User: The target is the anti-sigma factor antagonist from Actinokineospora auranticolor: MTNPLTITTGFGVHGDLIQAEGEIDLATAGELRDALDAVFATDHSSATVVVDLTGVTFMDSAGLSVLLRAAKRAKATGRQLTVAAIPAGPVRRVLDLSGLGTIFPVVDEPGTAPL

The starting binder is a nanobody, numbered sequentially along its chain: QVQLQESGGGLVAAGGSLRLSCAASGNTSRIRETGWYRQAPGKERELVASINTEGKTYYADSVKGRFTISRDNAKNTVYLAMASLKPEDTAVYYCAASNMYSRNGRPLRESTYAYWGQGTQVTVSS

Predicted starting complex, target first:
Amino acid sequence: MTNPLTITTGFGVHGDLIQAEGEIDLATAGELRDALDAVFATDHSSATVVVDLTGVTFMDSAGLSVLLRAAKRAKATGRQLTVAAIPAGPVRRVLDLSGLGTIFPVVDEPGTAPL
Amino acid sequence: QVQLQESGGGLVAAGGSLRLSCAASGNTSRIRETGWYRQAPGKERELVASINTEGKTYYADSVKGRFTISRDNAKNTVYLAMASLKPEDTAVYYCAASNMYSRNGRPLRESTYAYWGQGTQVTVSS
């Protein structure tokens, strides 16, 4: 059937912006991975990459693995990865349980990404 | 700032053709997707066609096979070629642009388009 994850990409206030809507699981996580890979493959002066997951209604360990990979690439290239997730939402809960907030900033909305 | 200016609208007989132009000016280098919307009297505005910088296109079912969207990067202009026009194509046509594009080939939501032209009238007489 149709892909339940929609990815839009481009530029927000802080630089590169990737927005996801729907569910991130083993079947769909590759689309988020591919979007992040494309951003990091670009020779680009943007210091900040924001991943907006506020539209994501479910995320499991496949999604966490994609974010961990992106955080590693950001560190290696001197860039800052920031993730937006709704407070008390499904993504926020998974991020809190995993401890990933110690690896990259987690914010309530994509427009409040740290510098 | 991006400014969009539509042109090419007018009155045309049913079965005829028109080509709309959307010229972009200002900080155009970050535009990633451009679309044509239309609004007929008393109706909701609807996406007719869109094109992104990778060349991917979308068409509403009501215009597939009759309308063609294309882009001229040298002129920062997006075109909508409209053929086999019908009276139900009568509407104000708006150009819209976004710094975002959908990676899955699906059309952007209307709210994602940050820049809008003033619109150009297309009237198709029976």

Expert: Every structure and change in binding here is a prediction, not a measurement.

User: How would you characterise the impact of the binder substitution N to L at position 99 on the bound state?

Expert: The predicted bound state is essentially unaltered, so the starting binder remains the working design. In the binder's CDR3 loop, N99 makes a backbone-to-backbone hydrogen bond with target F11. Leucine keeps that bond and also rests against F11, without evident benefit.

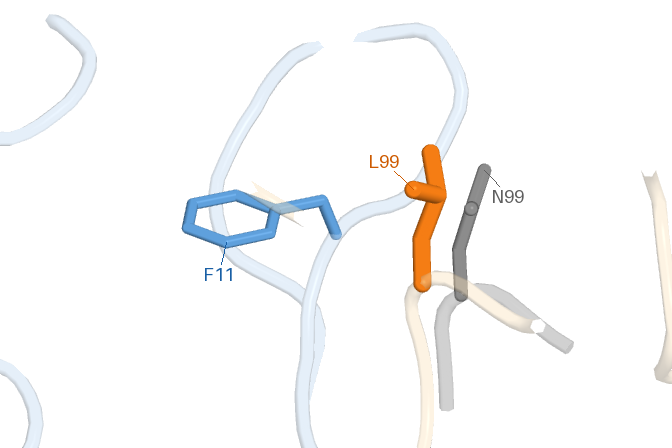
N to L at position 99, with the old side chain gray, the new one orange and target F11 blue. In every panel, a dashed line is a polar contact in that particular model; the description keeps to bonds found in a majority of the models.

User: Would M to T at position 100 bind better or worse than the working design?

Expert: Worse, by prediction. Binder M100 lies across target T8, T9, G10, F11, L17 and Q19, whereas the threonine variant cannot be placed reliably. A short, polar side chain probably cannot cover that patch.

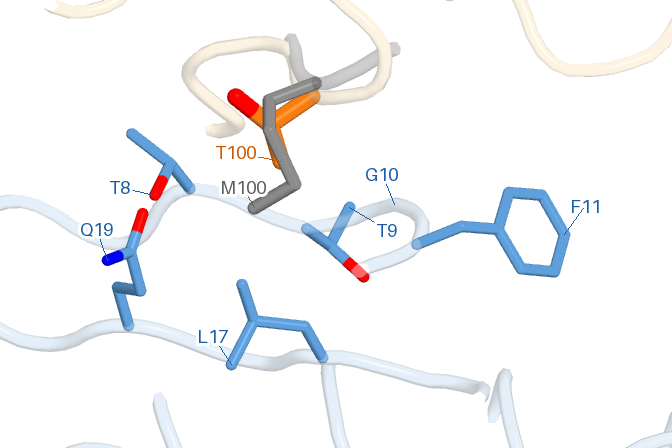
M to T at position 100, with target T8 through F11, L17 and Q19.

User: If the working design acquires L to W at position 108, which way does binding move?

Expert: Downward, the prediction says. Binder L108 only grazes target T8, and with tryptophan the binding arrangement becomes uncertain. The large ring may not fit, though so faint a contact explains little.

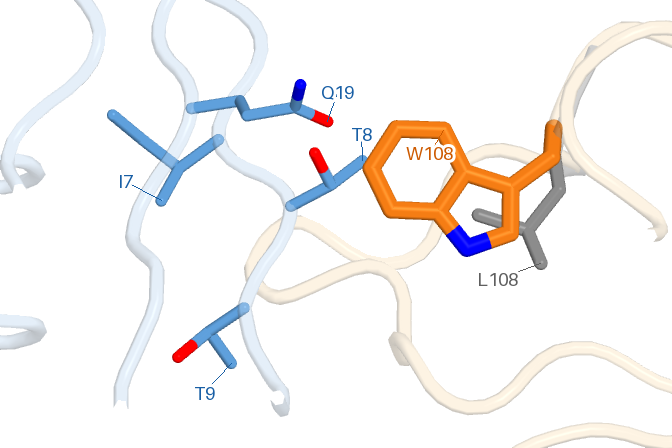
L to W at position 108, overlaid on the earlier pose, with target I7, T8, T9 and Q19.

User: Say what R to Y at position 109 does to the interaction.

Expert: It is predicted to loosen it. Binder R109 forms a salt bridge with target E21, which neutral tyrosine cannot replace. That may be why the variant has no dependable placement.

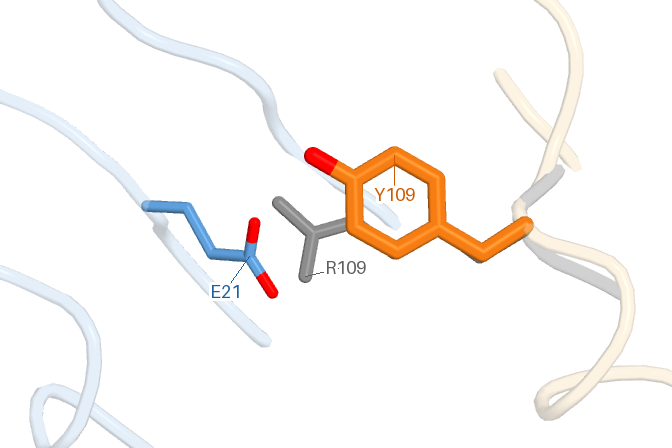
R to Y at position 109, overlaid on the earlier pose, with target E21.

User: Does R to P at position 109 retain, exceed or fall short of the working design's binding?

Expert: It falls short in the prediction, again without a clear binding arrangement. Proline may distort the loop, but what it shares with tyrosine is the absence of a charge to pair with target E21.

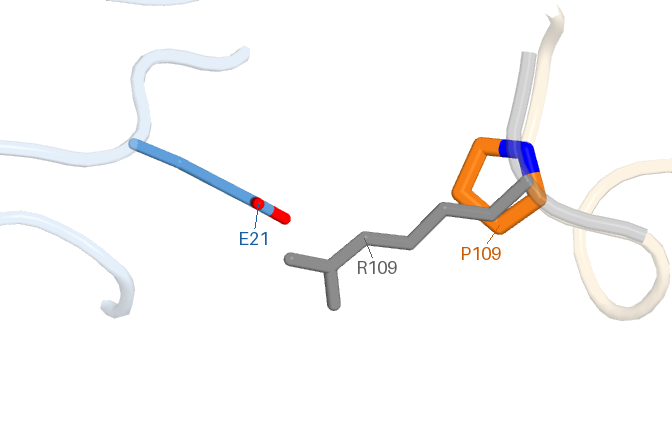
R to P at position 109, with target E21.

User: How do R to L at position 106 and R to T at position 109 together affect the bound state?

Expert: The modelled bound state is destabilised. Binder R106 hydrogen-bonds to the backbone of target N3 and binder R109 pairs with target E21, but the variant's placement is too uncertain to assign contacts. This step alone cannot divide the blame.

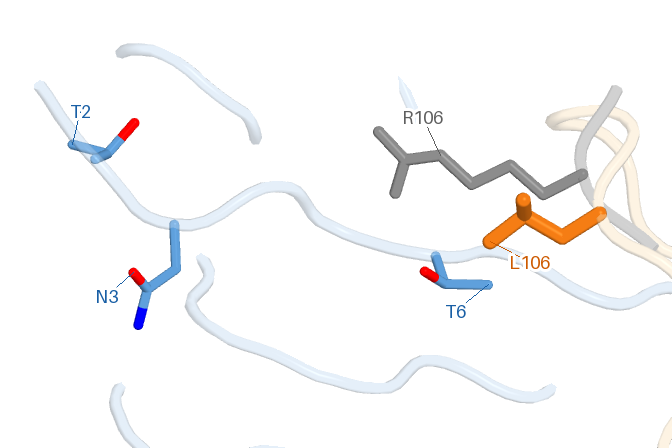
R to L at position 106, with target T2, N3 and T6.

User: Would R to L at position 106 alone bind better or worse?

Expert: Neither; predicted binding is about the same. Leucine gives up the bond to target N3 and just brushes target T6, while binder N104 loses its bond to the backbone of target I7. Those bonds seem dispensable, which points to position 109 in the previous step. The working design is still the starting binder.

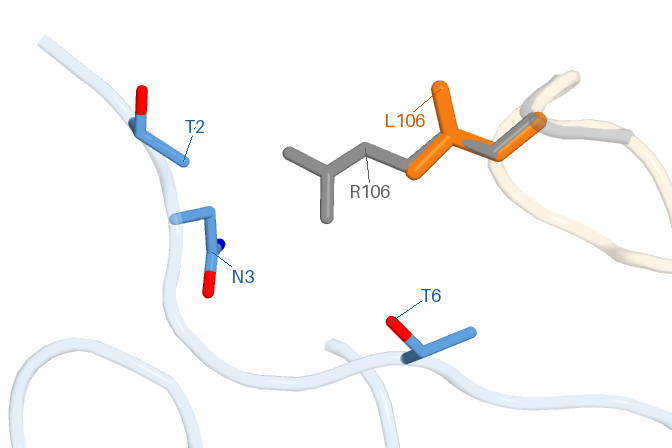
R to L at position 106 alone, with target T2, N3 and T6.

User: Suppose it acquires Y to M at position 101. Where does binding go?

Expert: Upward, by prediction, and this variant becomes the working design. Methionine keeps the backbone hydrogen bond with target T9 but loses tyrosine's packing there. Meanwhile, binder R103 gains a hydrogen bond to target T9, and binder N104 gains one to the backbone of target L5. A slimmer, more flexible side chain may let its neighbours settle closer.

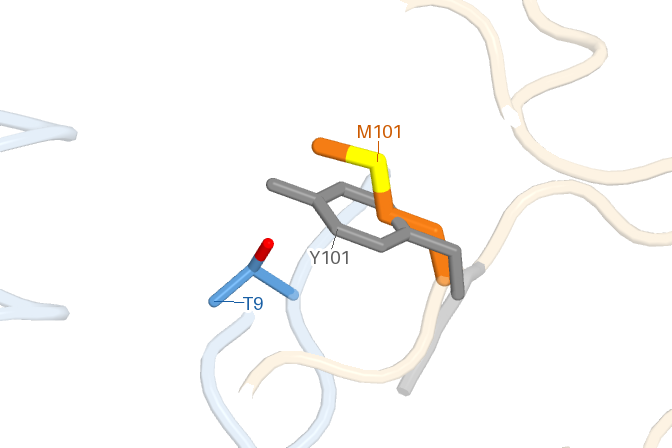
Y to M at position 101, with target T9.

User: What does M to L at position 100 do to the interaction?

Expert: It loosens the predicted interaction greatly. Leucine still meets target T9, G10 and L17 but lacks methionine's reach to T8 and Q19, and binder R103 loses its hydrogen bond to target T9. In this working design, the longer, unbranched chain seems important.

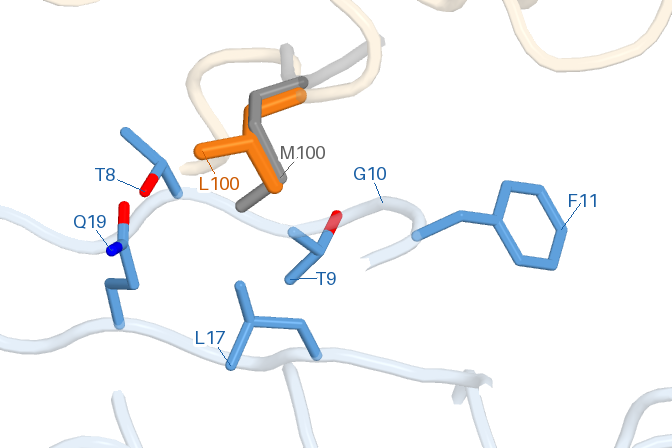
M to L at position 100, with target T8 through F11, L17 and Q19.

User: With R to Y at position 30 and R to T at position 32, does the variant match, exceed or fall short of the working design?

Expert: Its computed binding falls short. Both arginines, in the binder's CDR1 loop, lie against target F11. Neither replacement keeps a stable contact, and the binder sits differently. Arginine's flat, charged end suits aromatic rings, which may explain the loss, though neither substitution is isolated.

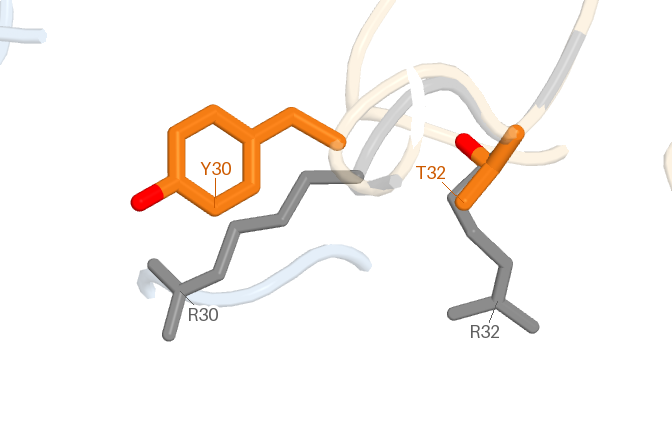
R to Y at position 30 and R to T at position 32, with the old binder overlaid on the new pose.

User: With binder M101 in place, what is the impact of N to L at position 99 on the bound state?

Expert: The predicted bound state is destabilised, so asparagine stays. Either residue makes the same backbone hydrogen bond with target F11, and the contacts do not explain the drop.

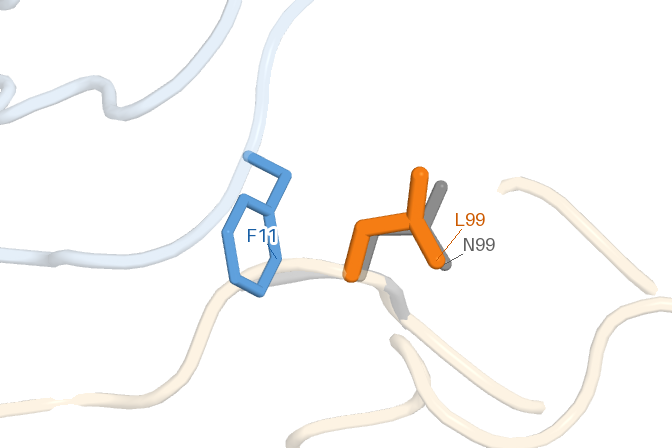
N to L at position 99, with target F11.

User: Would S to D at position 102 with T to K at position 112 bind better or worse?

Expert: Better, by prediction, and both enter the working design. Binder T112 has no lasting contact, whereas K112 hydrogen-bonds to target Q19 and forms a salt bridge with target E21. Binder D102, like the serine, only skims target I7 and T8, and now T6 too. Binder R103 trades its contacts with target T9 for packing against target D34, and binder N104 loses its bond to target L5. Extra positive charge beside E21 is a plausible cause, but the substitutions are not tested separately.

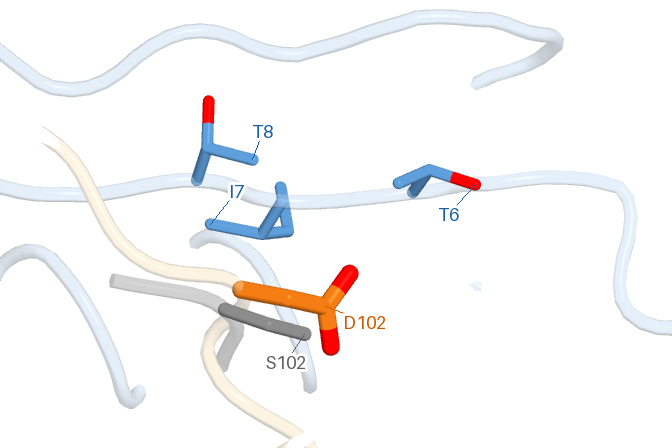
S to D at position 102, with target T6, I7 and T8.

User: If this working design takes N to L at position 99, which way does binding move?

Expert: Probably nowhere; the prediction stays flat, and asparagine is kept. Here both residues lie against target F11 and bond to its backbone, so leucine adds nothing apparent.

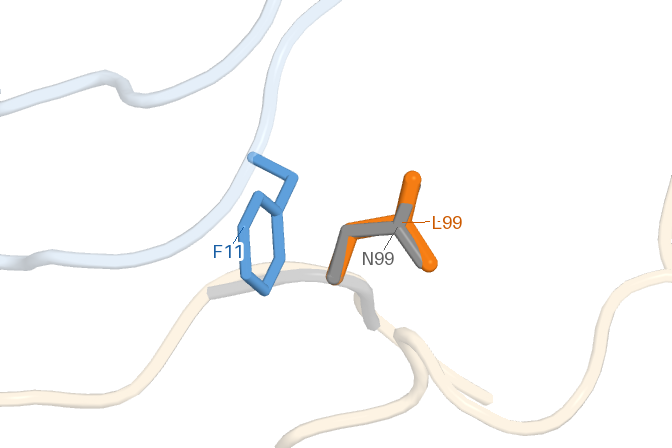
N to L at position 99, beside target F11.

User: Say what M to T at position 100 and N to T at position 104 do to the interaction.

Expert: They loosen the modelled interaction greatly. Binder T100 keeps target T9 and G10 but loses T8, L17 and Q19. Binder T104 rests on target T6 and I7, where asparagine has no stable contact. Elsewhere in the binder, R103 shifts from target D34 to T9, R106 bonds to the backbone of target L5, and N99 stops packing against target F11. Position 100 is the likelier cause, since threonine there also hurts the starting binder on its own.

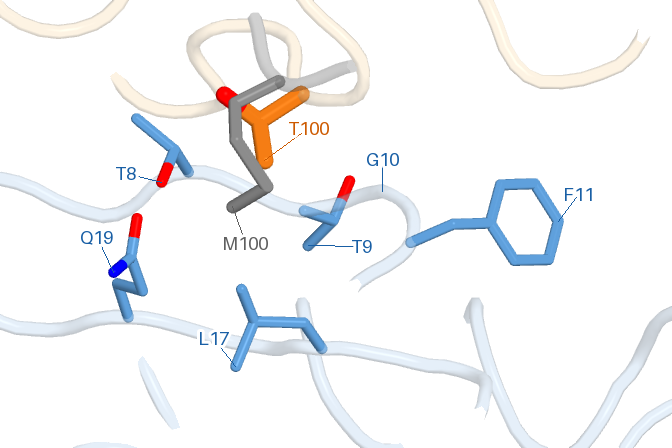
M to T at position 100, with target T8 through F11, L17 and Q19.

User: Does D to Y at position 102 retain, exceed or fall short of the working design's binding?

Expert: It is predicted to fall short. Aspartate lightly touches target T6, I7 and T8, whereas tyrosine presses against T6 and T8, and binder R103 adds packing against target T9. These contacts do not explain the loss, but they show that more contact need not help.

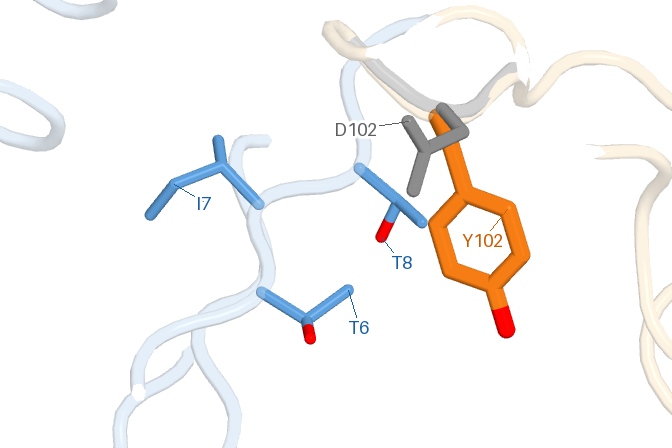
D to Y at position 102, with target T6, I7 and T8.

User: How would you characterise the bound state after R to K at position 103?

Expert: It is stabilised in the prediction, and K103 joins the working design. Lysine keeps the backbone bond with target I7 and the packing against target I7, D34 and A35. It loses arginine's hydrogen bond to the D34 backbone but lies against target E31 and forms a salt bridge with it. Its compact charged tip may be better placed for that acidic helix residue.

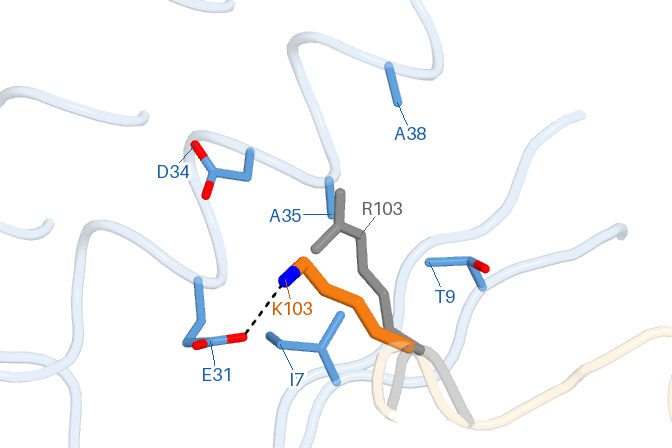
R to K at position 103, with target I7, T9, E31, D34, A35 and A38.

User: What does L to E at position 108 do to the interaction?

Expert: It loosens the computed interaction sharply. Glutamate sits against target T8, which leucine only grazes, but binder K112 loses its salt bridge with target E21. The new negative charge may disturb that pairing. Since tryptophan also fares worse, leucine may help shape this part of the loop.

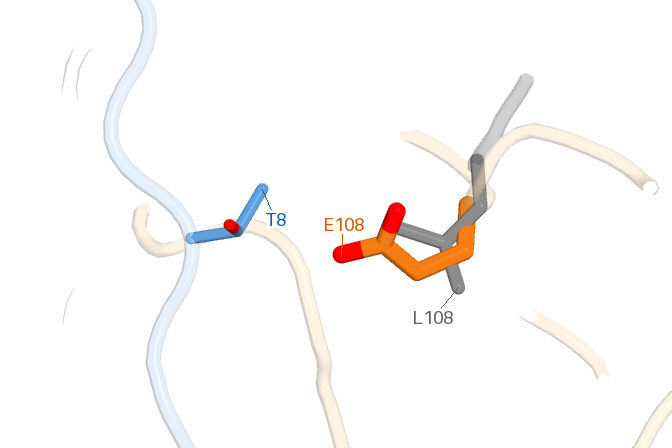
L to E at position 108, with target T8.

User: If the working design now acquires M to L at position 100, where does binding go?

Expert: It is expected to stay about level, and methionine is kept. Leucine again holds target T9, G10 and L17 while losing T8 and Q19, so those contacts alone cannot explain its earlier large penalty. The substitutions adopted since may compensate.

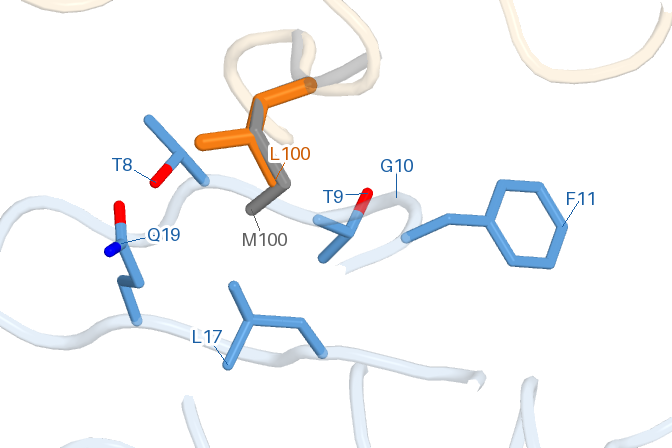
M to L at position 100, beside target T8 through F11, L17 and Q19.

User: Which design is best overall?

Expert: It carries Y to M at position 101, S to D at position 102, R to K at position 103 and T to K at position 112, and is predicted to bind far better than the start, with a confidently modelled interface: QVQLQESGGGLVAAGGSLRLSCAASGNTSRIRETGWYRQAPGKERELVASINTEGKTYYADSVKGRFTISRDNAKNTVYLAMASLKPEDTAVYYCAASNMMDKNGRPLRESKYAYWGQGTQVTVSS

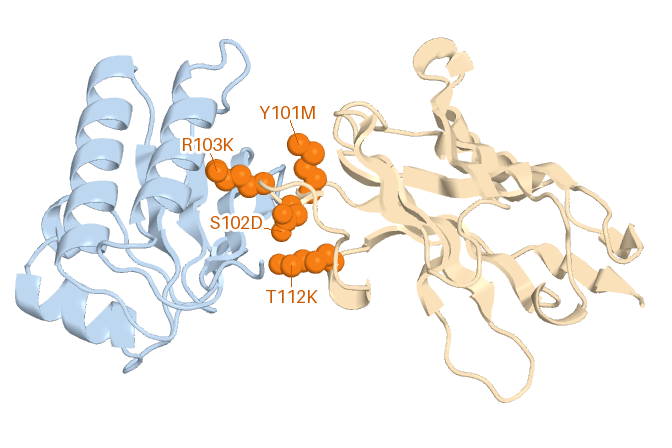
The final complex, with the target pale blue, the binder pale orange and the substituted side chains as orange spheres.

User: What does this target want from a binder?

Expert: The predictions favour a CDR3 running along the target's strand, with binder positions 99, 101 and 103 bonding backbone to backbone with target F11, T9 and I7. Position 100 wants a long, flexible hydrophobic side chain covering target T8 to G10, L17 and Q19, and position 101 prefers methionine to tyrosine. Positive charges are favoured opposite the target's acids: binder K103 at target E31, and binder R109 and K112 at target E21. Binder R30 and R32, tested only as a pair, are best left against target F11.

The predictions argue against threonine at position 100, tyrosine at 102, tryptophan or glutamate at 108, and losing the charge at 109. Leucine is tolerated at 106, but at 99 or 100 it is neutral at best and can be costly, depending on the rest of the loop.